Tuning a nanobody against a Nocardia hydrolase

The target was an alpha/beta fold hydrolase from Nocardia jiangxiensis, possibly just one domain of it: MRFVLVHGGFHGAWCWGRTISELRQLGHDAIAIDLPGHGDRRDQRSTLSDRRDAIVEAVEPGDVLVGHSSGGYDITVAADVIPELLRHLVYLAASLPLEGRTLLEATGGALRVKRAMDRSRT

The starting binder was a nanobody (VHH) of 118 residues: QVQLVQSGGGLVQAGGSLRLSCAASVRDYSVLLMGWYRQAPGKQRELVADITKGGTTEYADSGKGRFTISRDNAKNTVYLQMNRLKPEDTAVYYCHALVFRRRTRKAWGQGTQVTVSS

Predicted starting complex, target first:
């Protein structure tokens, strides 16, 4: 599976380094993004629509979208734009850095409800 | 490729109304999101409103209650009804879309001037 990792407040793509490495060792793919106003995009305007669009632009068909802390709100808004492209949504409250195996376990537990709810509308 | 063709706009008296239209001319693309941004002289381009394929809308505070966005998915066309226009609504209005074929892309219309006189 391919994971798109979305940080929470006061964080950036940099917070996922170990998680990405461990997911890849387990045979998965992963990317981390910087939301506008964070990380390498710290000088950009960071409206809700700006953050939503950054997430939507990063997604490929069949991706698992992961939101940490306040990033959970941003992935929810992004998923409304692209529900048919996403395999699963995962919401994390856990402290970072997160082990790749722990993320896979959370993915298995969280996934089916969000996908079914999002597909029924159009 | 993707082309956004805008229509509407122009000069109107304060308190008046305008309707903007934008049709996406696409081949082999899904149109995920459509909307409108505006840019007044000396200001950054700002969201006015957008609407998802499923009909979920977002409005900037400046136009909330006065502006209504709607969408015809069969025609890939978005409409912005602007009522009770104020001089501070004067700007160039840009149609915006997120489109998808293999990856998501942004597309922009050419812009149209809206001028609201006192």
């Amino acid at each position: 599976m391919r994971f798109v990792l979305v940080h929470g407040g006061f964080h950036g793509a940099w917070c996922w380094g170990r998680t990405i490495s461990e997911l890849r060792q387990l045979g998965h793919d992963a990317i981390a993004i910087d939301l506008p106003g964070h990380g390498d995009r710290r000088d950009q305007r960071s409206t809700l629509s700006d953050r939503r669009d950054a997430i939507v632009e990063a997604v490929e068909p069949g991706d698992v979208l992961v939101g940490h802390s306040s990033g959970g709100y941003d992935i929810t808004v992004a998923a409304d734009v692209i529900p048919e492209l996403l395999r699963h949504l995962v919401y994390l409250a856990a402290s970072l850095p997160l082990e790749g195996r722990t993320l896979l376990e959370a993915t298995g537990g969280a996934l089916r409800v969000k996908r079914a709810m999002d597909r029924s509308r159009t | 490729q993707v082309q956004l063709v805008q229509s509407g706009g122009g000069l109107v008296q304060a308190g008046g109304s305008l309707r903007l239209s934008c049709a996406a001319s696409v081949r082999d693309y899904s149109v995920l999101l459509m909307g409108w941004y505006r840019q007044a002289p000396g200001k950054q381009r700002e969201l006015v409103a957008d609407i998802t394929k499923g009909g979920t809308t977002e409005y900037a505070d400046s136009g909330k209650g006065r502006f209504t966005i709607s969408r015809d998915n069969a025609k890939n066309t978005v409409y912005l009804q602007m009522n009770r226009l104020k001089p501070e609504d004067t700007a160039v209005y840009y149609c915006h879309a997120l489109v998808f074929r293999r990856r998501t892309r942004k597309a922009w219309g050419q812009g149209t001037q809206v001028t609201v006189s006192s």

Residues are numbered sequentially along each chain, with no antibody numbering scheme. On the target, the site took in the helical residues L48, S49, R52, D53, V56, E57, D80, V81 and L85, along with R45, P61 and I82 in loops, so it mixed charged groups with hydrophobic ones. Every structure and binding outcome here is a computer prediction, and none was measured.

In the starting model, the binder's L33 in CDR1 lay against the target's R52. In CDR2, D50 formed a salt bridge with that arginine, T52 rested on the target's V81, and T56 hydrogen-bonded to its D80. In CDR3, F100 covered the target's P61 and L85, T104 met its V56, and K106 paired with its E57. A backbone hydrogen bond linked the binder's framework R45 to the target's own R45. A script chose the mutations, all in the binder, and each candidate was built on and compared with the best design so far, called the working design.

The first candidate carried F100G, in CDR3. Of the two, the starting design was predicted to be the better binder by far. The phenylalanine had lain across the target's P61 and L85, and with glycine the model could not place the binder with confidence. Glycine removes the ring and loosens the backbone, so lost hydrophobic contact and a floppier loop could both have contributed. F100 stayed.

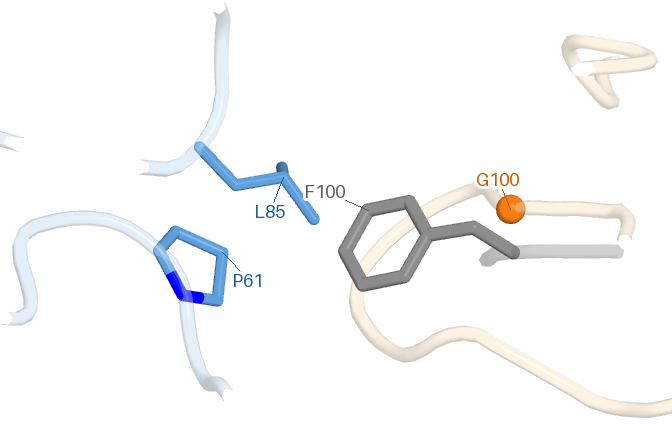
F100G beside the target's P61 and L85, with the old side chain in gray, the new one in orange and the target's residues in blue. In every panel, a dashed line is a polar contact in that particular model; the text follows the consensus of the predictions, so the two can differ.

Next came L32I, in CDR1. The model said it severely weakened the interface. Leucine had only grazed the target's V81, I82 and E84, yet its isomer left no reliable picture of the complex. Such light contacts do not explain so large a drop, though isoleucine's branch close to the backbone may have disturbed the loop. The mutation was dropped.

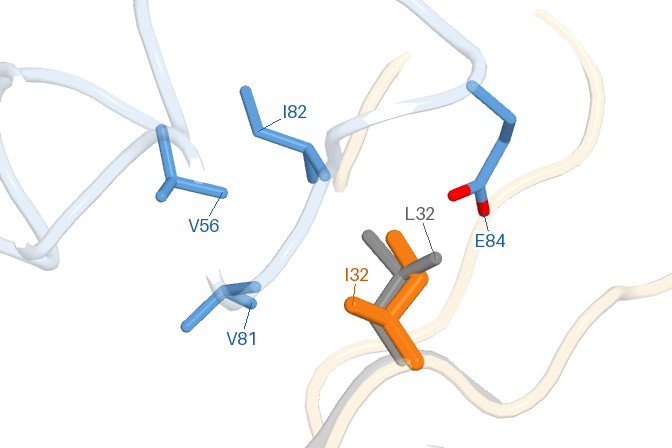
L32I with the target's V56, V81, I82 and E84.

L98F, in CDR3, rendered the binder more potent in the prediction. Where leucine had just brushed the target's D53 and V56, phenylalanine settled against both and reached E57 as well. A broad ring can cover a valine and the carbon stems of neighboring acidic residues, and that fuller fit probably accounted for the gain. This candidate became the working design.

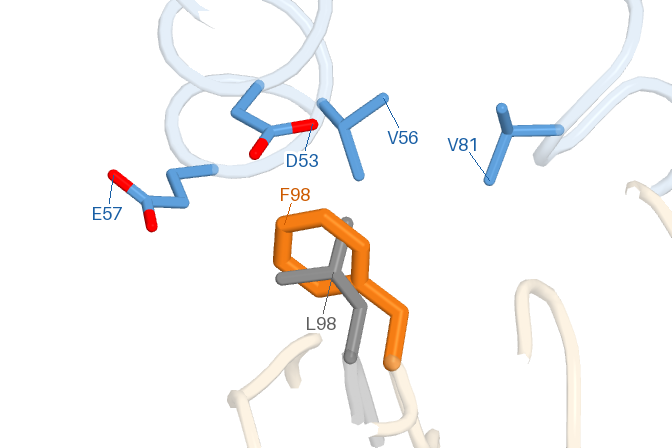
L98F with the target's D53, V56, E57 and V81.

With G55L, in CDR2, the predicted binding was comparable to the working design's. Neither glycine nor leucine kept up any contact with the target, so the added hydrophobic group apparently had nothing to bury itself against. G55 was retained.

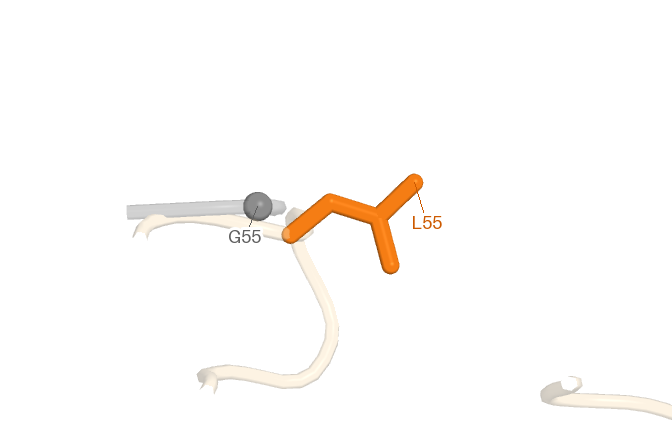
G55L, with no target residue close enough to be drawn.

The following candidate combined D50R and T52I, both in CDR2. Between it and the working design, the prediction favored the working design by a wide margin. D50 had been paired with the target's R52, while T52 had sat against the target's D80 and V81. After the change, the binding position was uncertain. Facing one arginine with another is a plausible cause, but this candidate could not separate that from the effect of isoleucine. Neither mutation was kept.

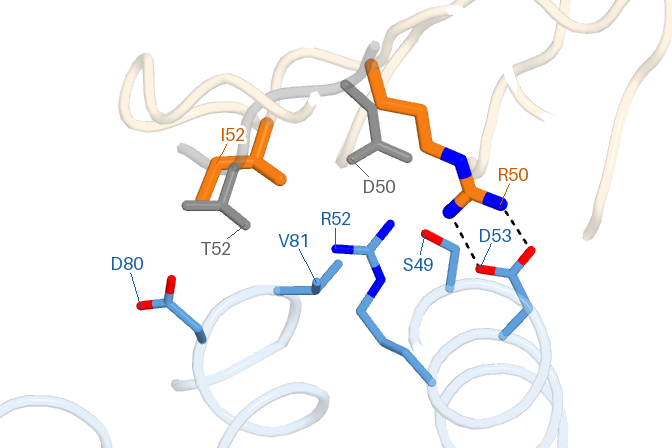
D50R and T52I with the target's S49, R52, D53, D80 and V81.

F98R put a positive charge in CDR3, and the model reported a weaker interface. Arginine stayed against the target's V56 and made a salt bridge with E57, but gave up the ring's packing on D53. The binder's T104 also slipped off V56. An exposed salt bridge competes with water, and here it seems to have been worth less than the packing it replaced. F98 remained.

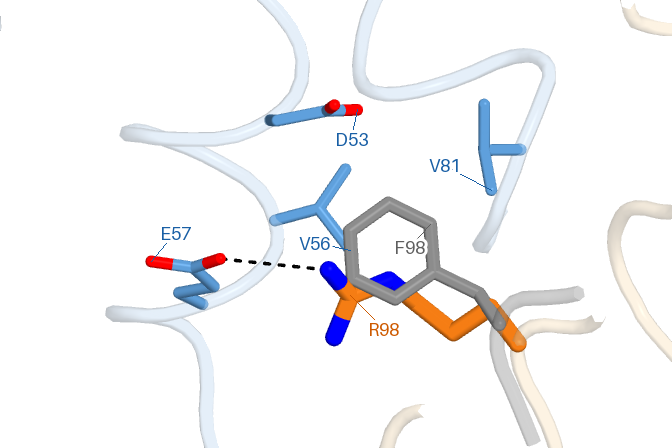
F98R with the target's D53, V56, E57 and V81.

T56R, in CDR2, left the binder neither more nor less potent by prediction. Threonine's hydrogen bond to the target's D80 gave way to a salt bridge and packing with the same residue. Elsewhere, the binder's K106 moved against the target's D53, while its L33 lost touch with R52. Either polar side chain appeared to be an adequate partner for D80, and the working design was unchanged.

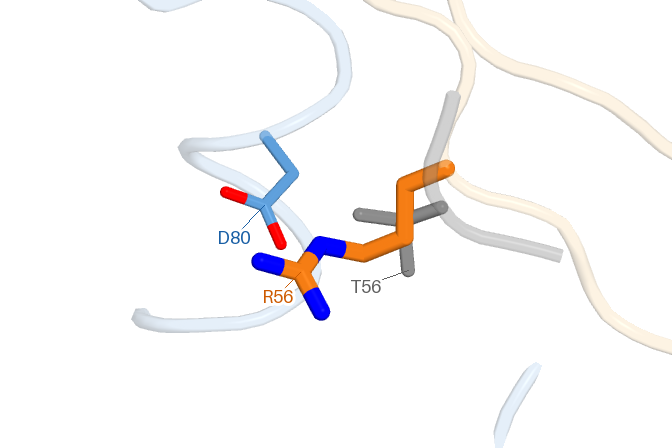
T56R with the target's D80.

The candidate with L33A, in CDR1, came out as a weaker predicted binder than the working design. Leucine had spanned the target's R52 and V81, whereas alanine hardly reached V81. A methyl group was probably too short to fill the space between the valine and the arginine's long stem, so L33 was kept.

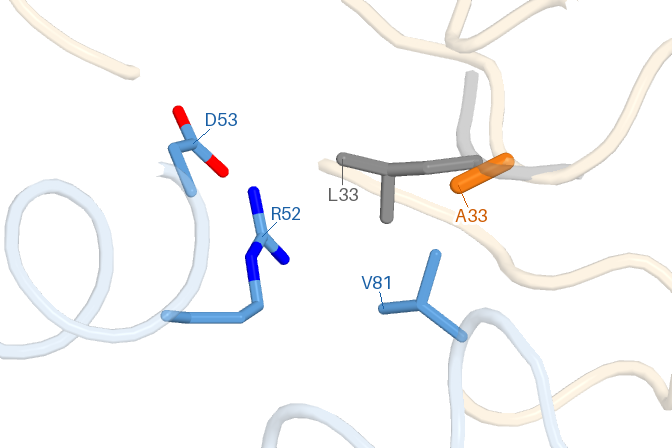
L33A with the target's R52, D53 and V81.

D50K changed the CDR2 aspartate on its own. Of this candidate and the working design, the latter was by far the better binder in the model. The aspartate had bridged to the target's R52, and with lysine no dependable arrangement of the complex emerged. Both positive replacements at position 50 had now fared the same way, this one without a second mutation, which suggested that R52 needed an opposite charge across from it. D50 stayed.

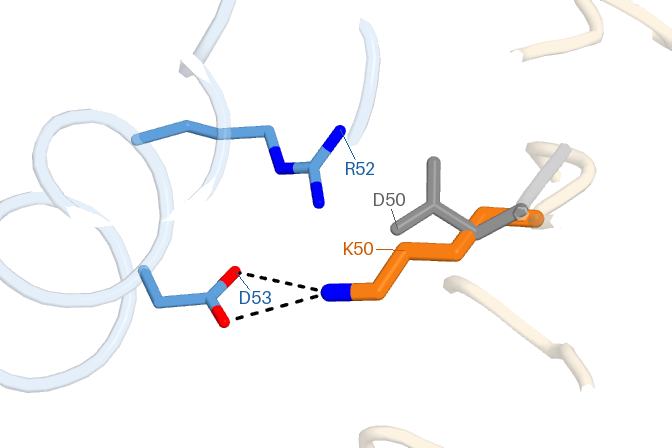
D50K with the target's R52 and D53.

Then came F98K, which the model said greatly weakened the interface. The ring's contacts with the target's D53, V56 and E57 were replaced by a complex too uncertain to interpret. Lysine might seem a natural match for two acidic residues, but its slim, flexible chain offers even less flat surface than arginine, which may be why it fared worse. It was discarded.

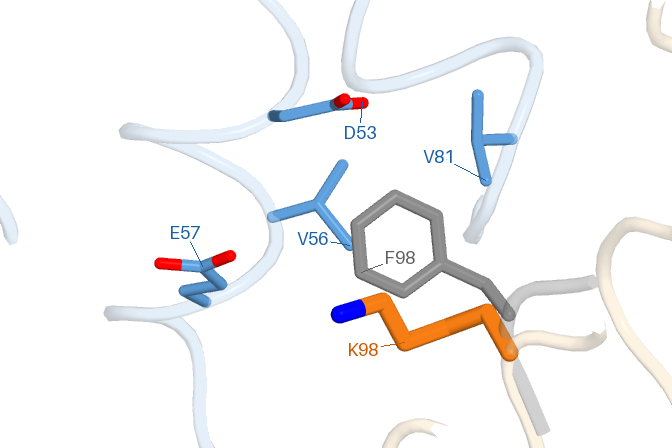
F98K with the target's D53, V56, E57 and V81.

G55N, in CDR2, made no real difference to predicted potency. Like the glycine before it, asparagine found no lasting partner on the target. The binder's K106 gained contact with the target's D53 and its L33 lost contact with R52, with no evident net effect. With hydrophobic and polar replacements both neutral, position 55 appeared to lie outside the interface, and glycine was left in place.

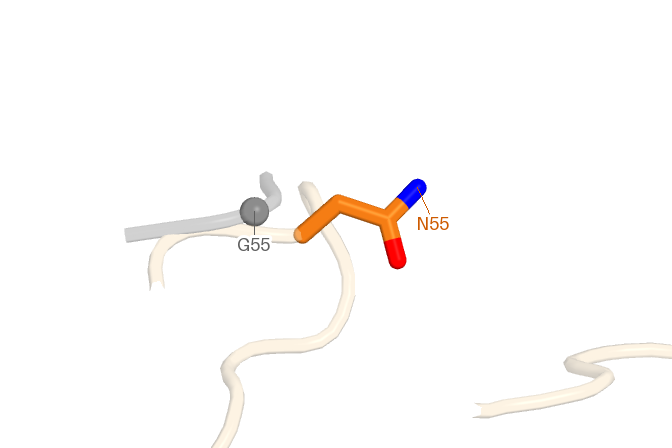
G55N, with no target residue near enough to be shown.

With E58L, also in CDR2, the binder was predicted to be stronger than the working design. Glutamate had only skimmed the target's L48. Leucine lay against S49, and the binder's K106 also came to rest on the target's D53. Burying an unpaired charge is costly, so a neutral side chain could probably sit closer to this part of the helix. E58L joined L98F in the working design.

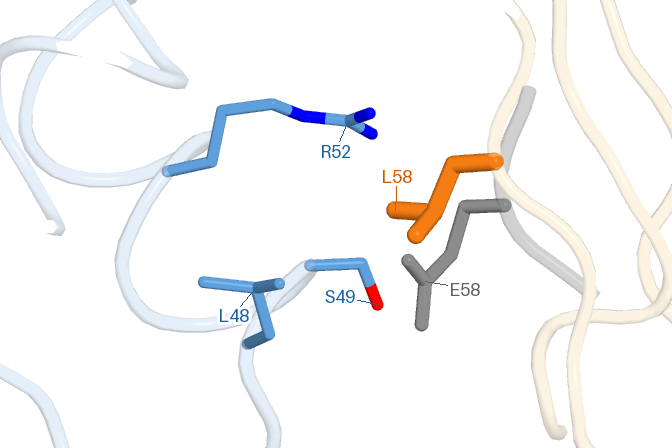
E58L with the target's L48, S49 and R52.

F98L restored the original CDR3 residue in this new background. Of the two, the working design was the better predicted binder. Snug contact with the target's D53, V56 and E57 shrank to a light touch on D53 and V56. The binder's T104 also lost a hydrogen bond to the backbone of V56, and its K106 lost both packing and a salt bridge with D53. The ring thus seemed to help seat the rest of CDR3, and it stayed.

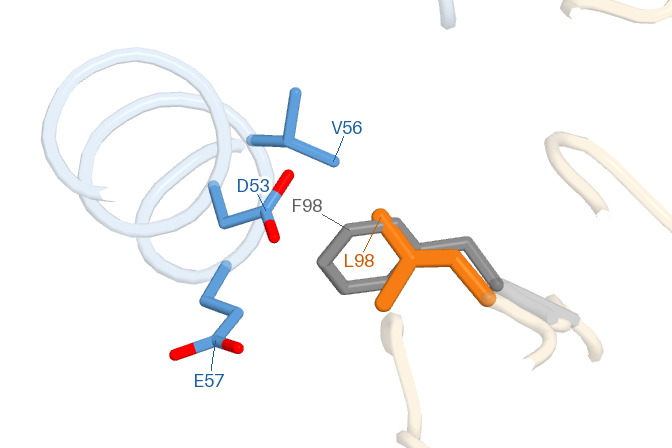
F98L with the target's D53, V56 and E57.

The model said that L33I, in CDR1, weakened the interface. In the working design at this point, leucine rested on the target's V81. Isoleucine met both V81 and R52, and the binder's L32 moved against V81 too. However, the binder's T52 came away from V81, and its T104 lost the hydrogen bond to V56. The differently branched side chain may have improved local contact while nudging the other loops out of place. Alongside L33A, this suggested that shape mattered as well as size, and L33 was retained.

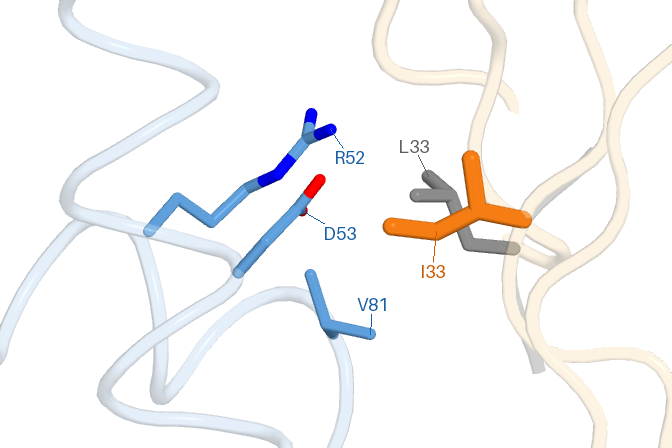
L33I with the target's R52, D53 and V81.

L32P in CDR1 and T104V in CDR3 arrived together, and the pair raised the binder's predicted potency. Proline nestled against the target's V81 and I82, which leucine had scarcely touched. Valine gave up threonine's packing and backbone hydrogen bond at the target's V56, keeping only faint contact with V56, I82 and L85. Proline may have stiffened CDR1 in a useful shape, and valine may have suited its hydrophobic surroundings, but neither was tested alone, so the gain belongs to the pair. Both entered the working design.

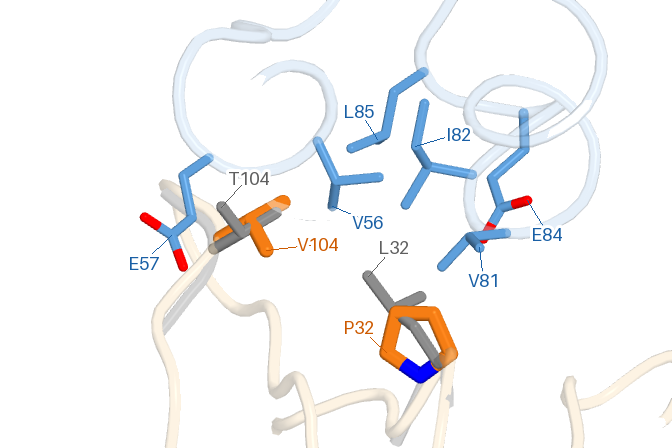
L32P and T104V with the target's V56, E57, V81, I82, E84 and L85.

The candidate with H96D and F98K, both in CDR3, was a much weaker predicted binder than the working design. Histidine had lightly touched the target's D53, and aspartate made no stable contact. Lysine lay against D53 and V56 and formed salt bridges with D53 and E57, though the ring's packing on E57 was gone. The binder's V104 closed in on the target's V56, while the backbone hydrogen bond between the two R45 residues disappeared. An aspartate near the target's D53 may have been repelled, but F98K had already fared badly alone, so the part played by H96D was unclear. Both were dropped.

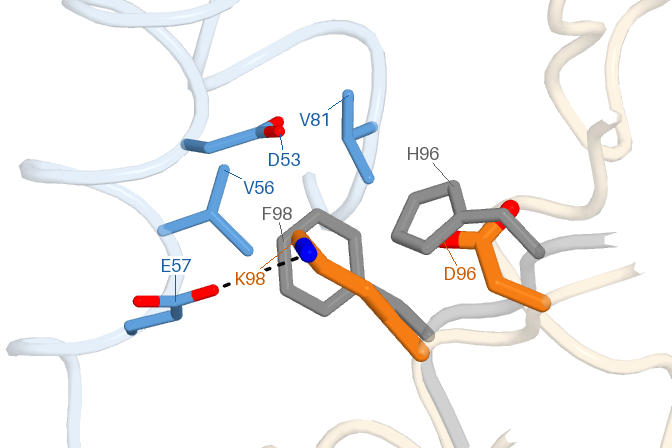
H96D and F98K with the target's D53, V56, E57 and V81.

The best design overall carried L32P, E58L, L98F and T104V. It was predicted to bind far better than the start, with a confidently modelled interface.

Its sequence was: QVQLVQSGGGLVQAGGSLRLSCAASVRDYSVPLMGWYRQAPGKQRELVADITKGGTTLYADSGKGRFTISRDNAKNTVYLQMNRLKPEDTAVYYCHAFVFRRRVRKAWGQGTQVTVSS

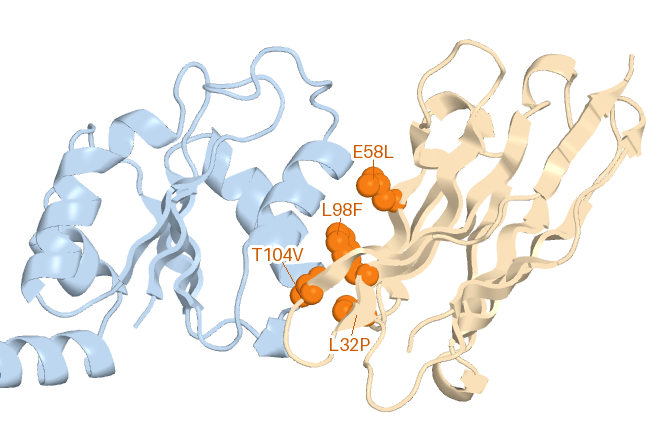
The whole final complex, with the target in pale blue, the binder in pale orange and the side chains that differ from the start as orange spheres.

For this target, the predictions favor close packing supported by well-placed charges. They favor phenylalanine at binder position 98, over the target's D53, V56 and E57, and at 100, over its P61 and L85. They favor an acidic residue at 50 facing the target's R52, leucine at 33 beside its R52 and V81, and leucine at 58 against its S49. Proline at 32, on the target's V81 and I82, is favored in combination with valine at 104. Position 56 accepted either threonine or arginine opposite the target's D80, and position 55 was indifferent to the changes tried. The final model also had the binder's K106 paired with the target's D53 and E57, its Y37 hydrogen-bonded to D53, its T52 on V81, and the link between the two R45 residues, though none of these was mutated alone.

The predictions argue against a positive charge at binder position 50, glycine at 100, isoleucine at 32 or 33, and alanine at 33. They also argue against trading the ring at 98 for leucine, lysine or arginine, even when the trade brings new salt bridges.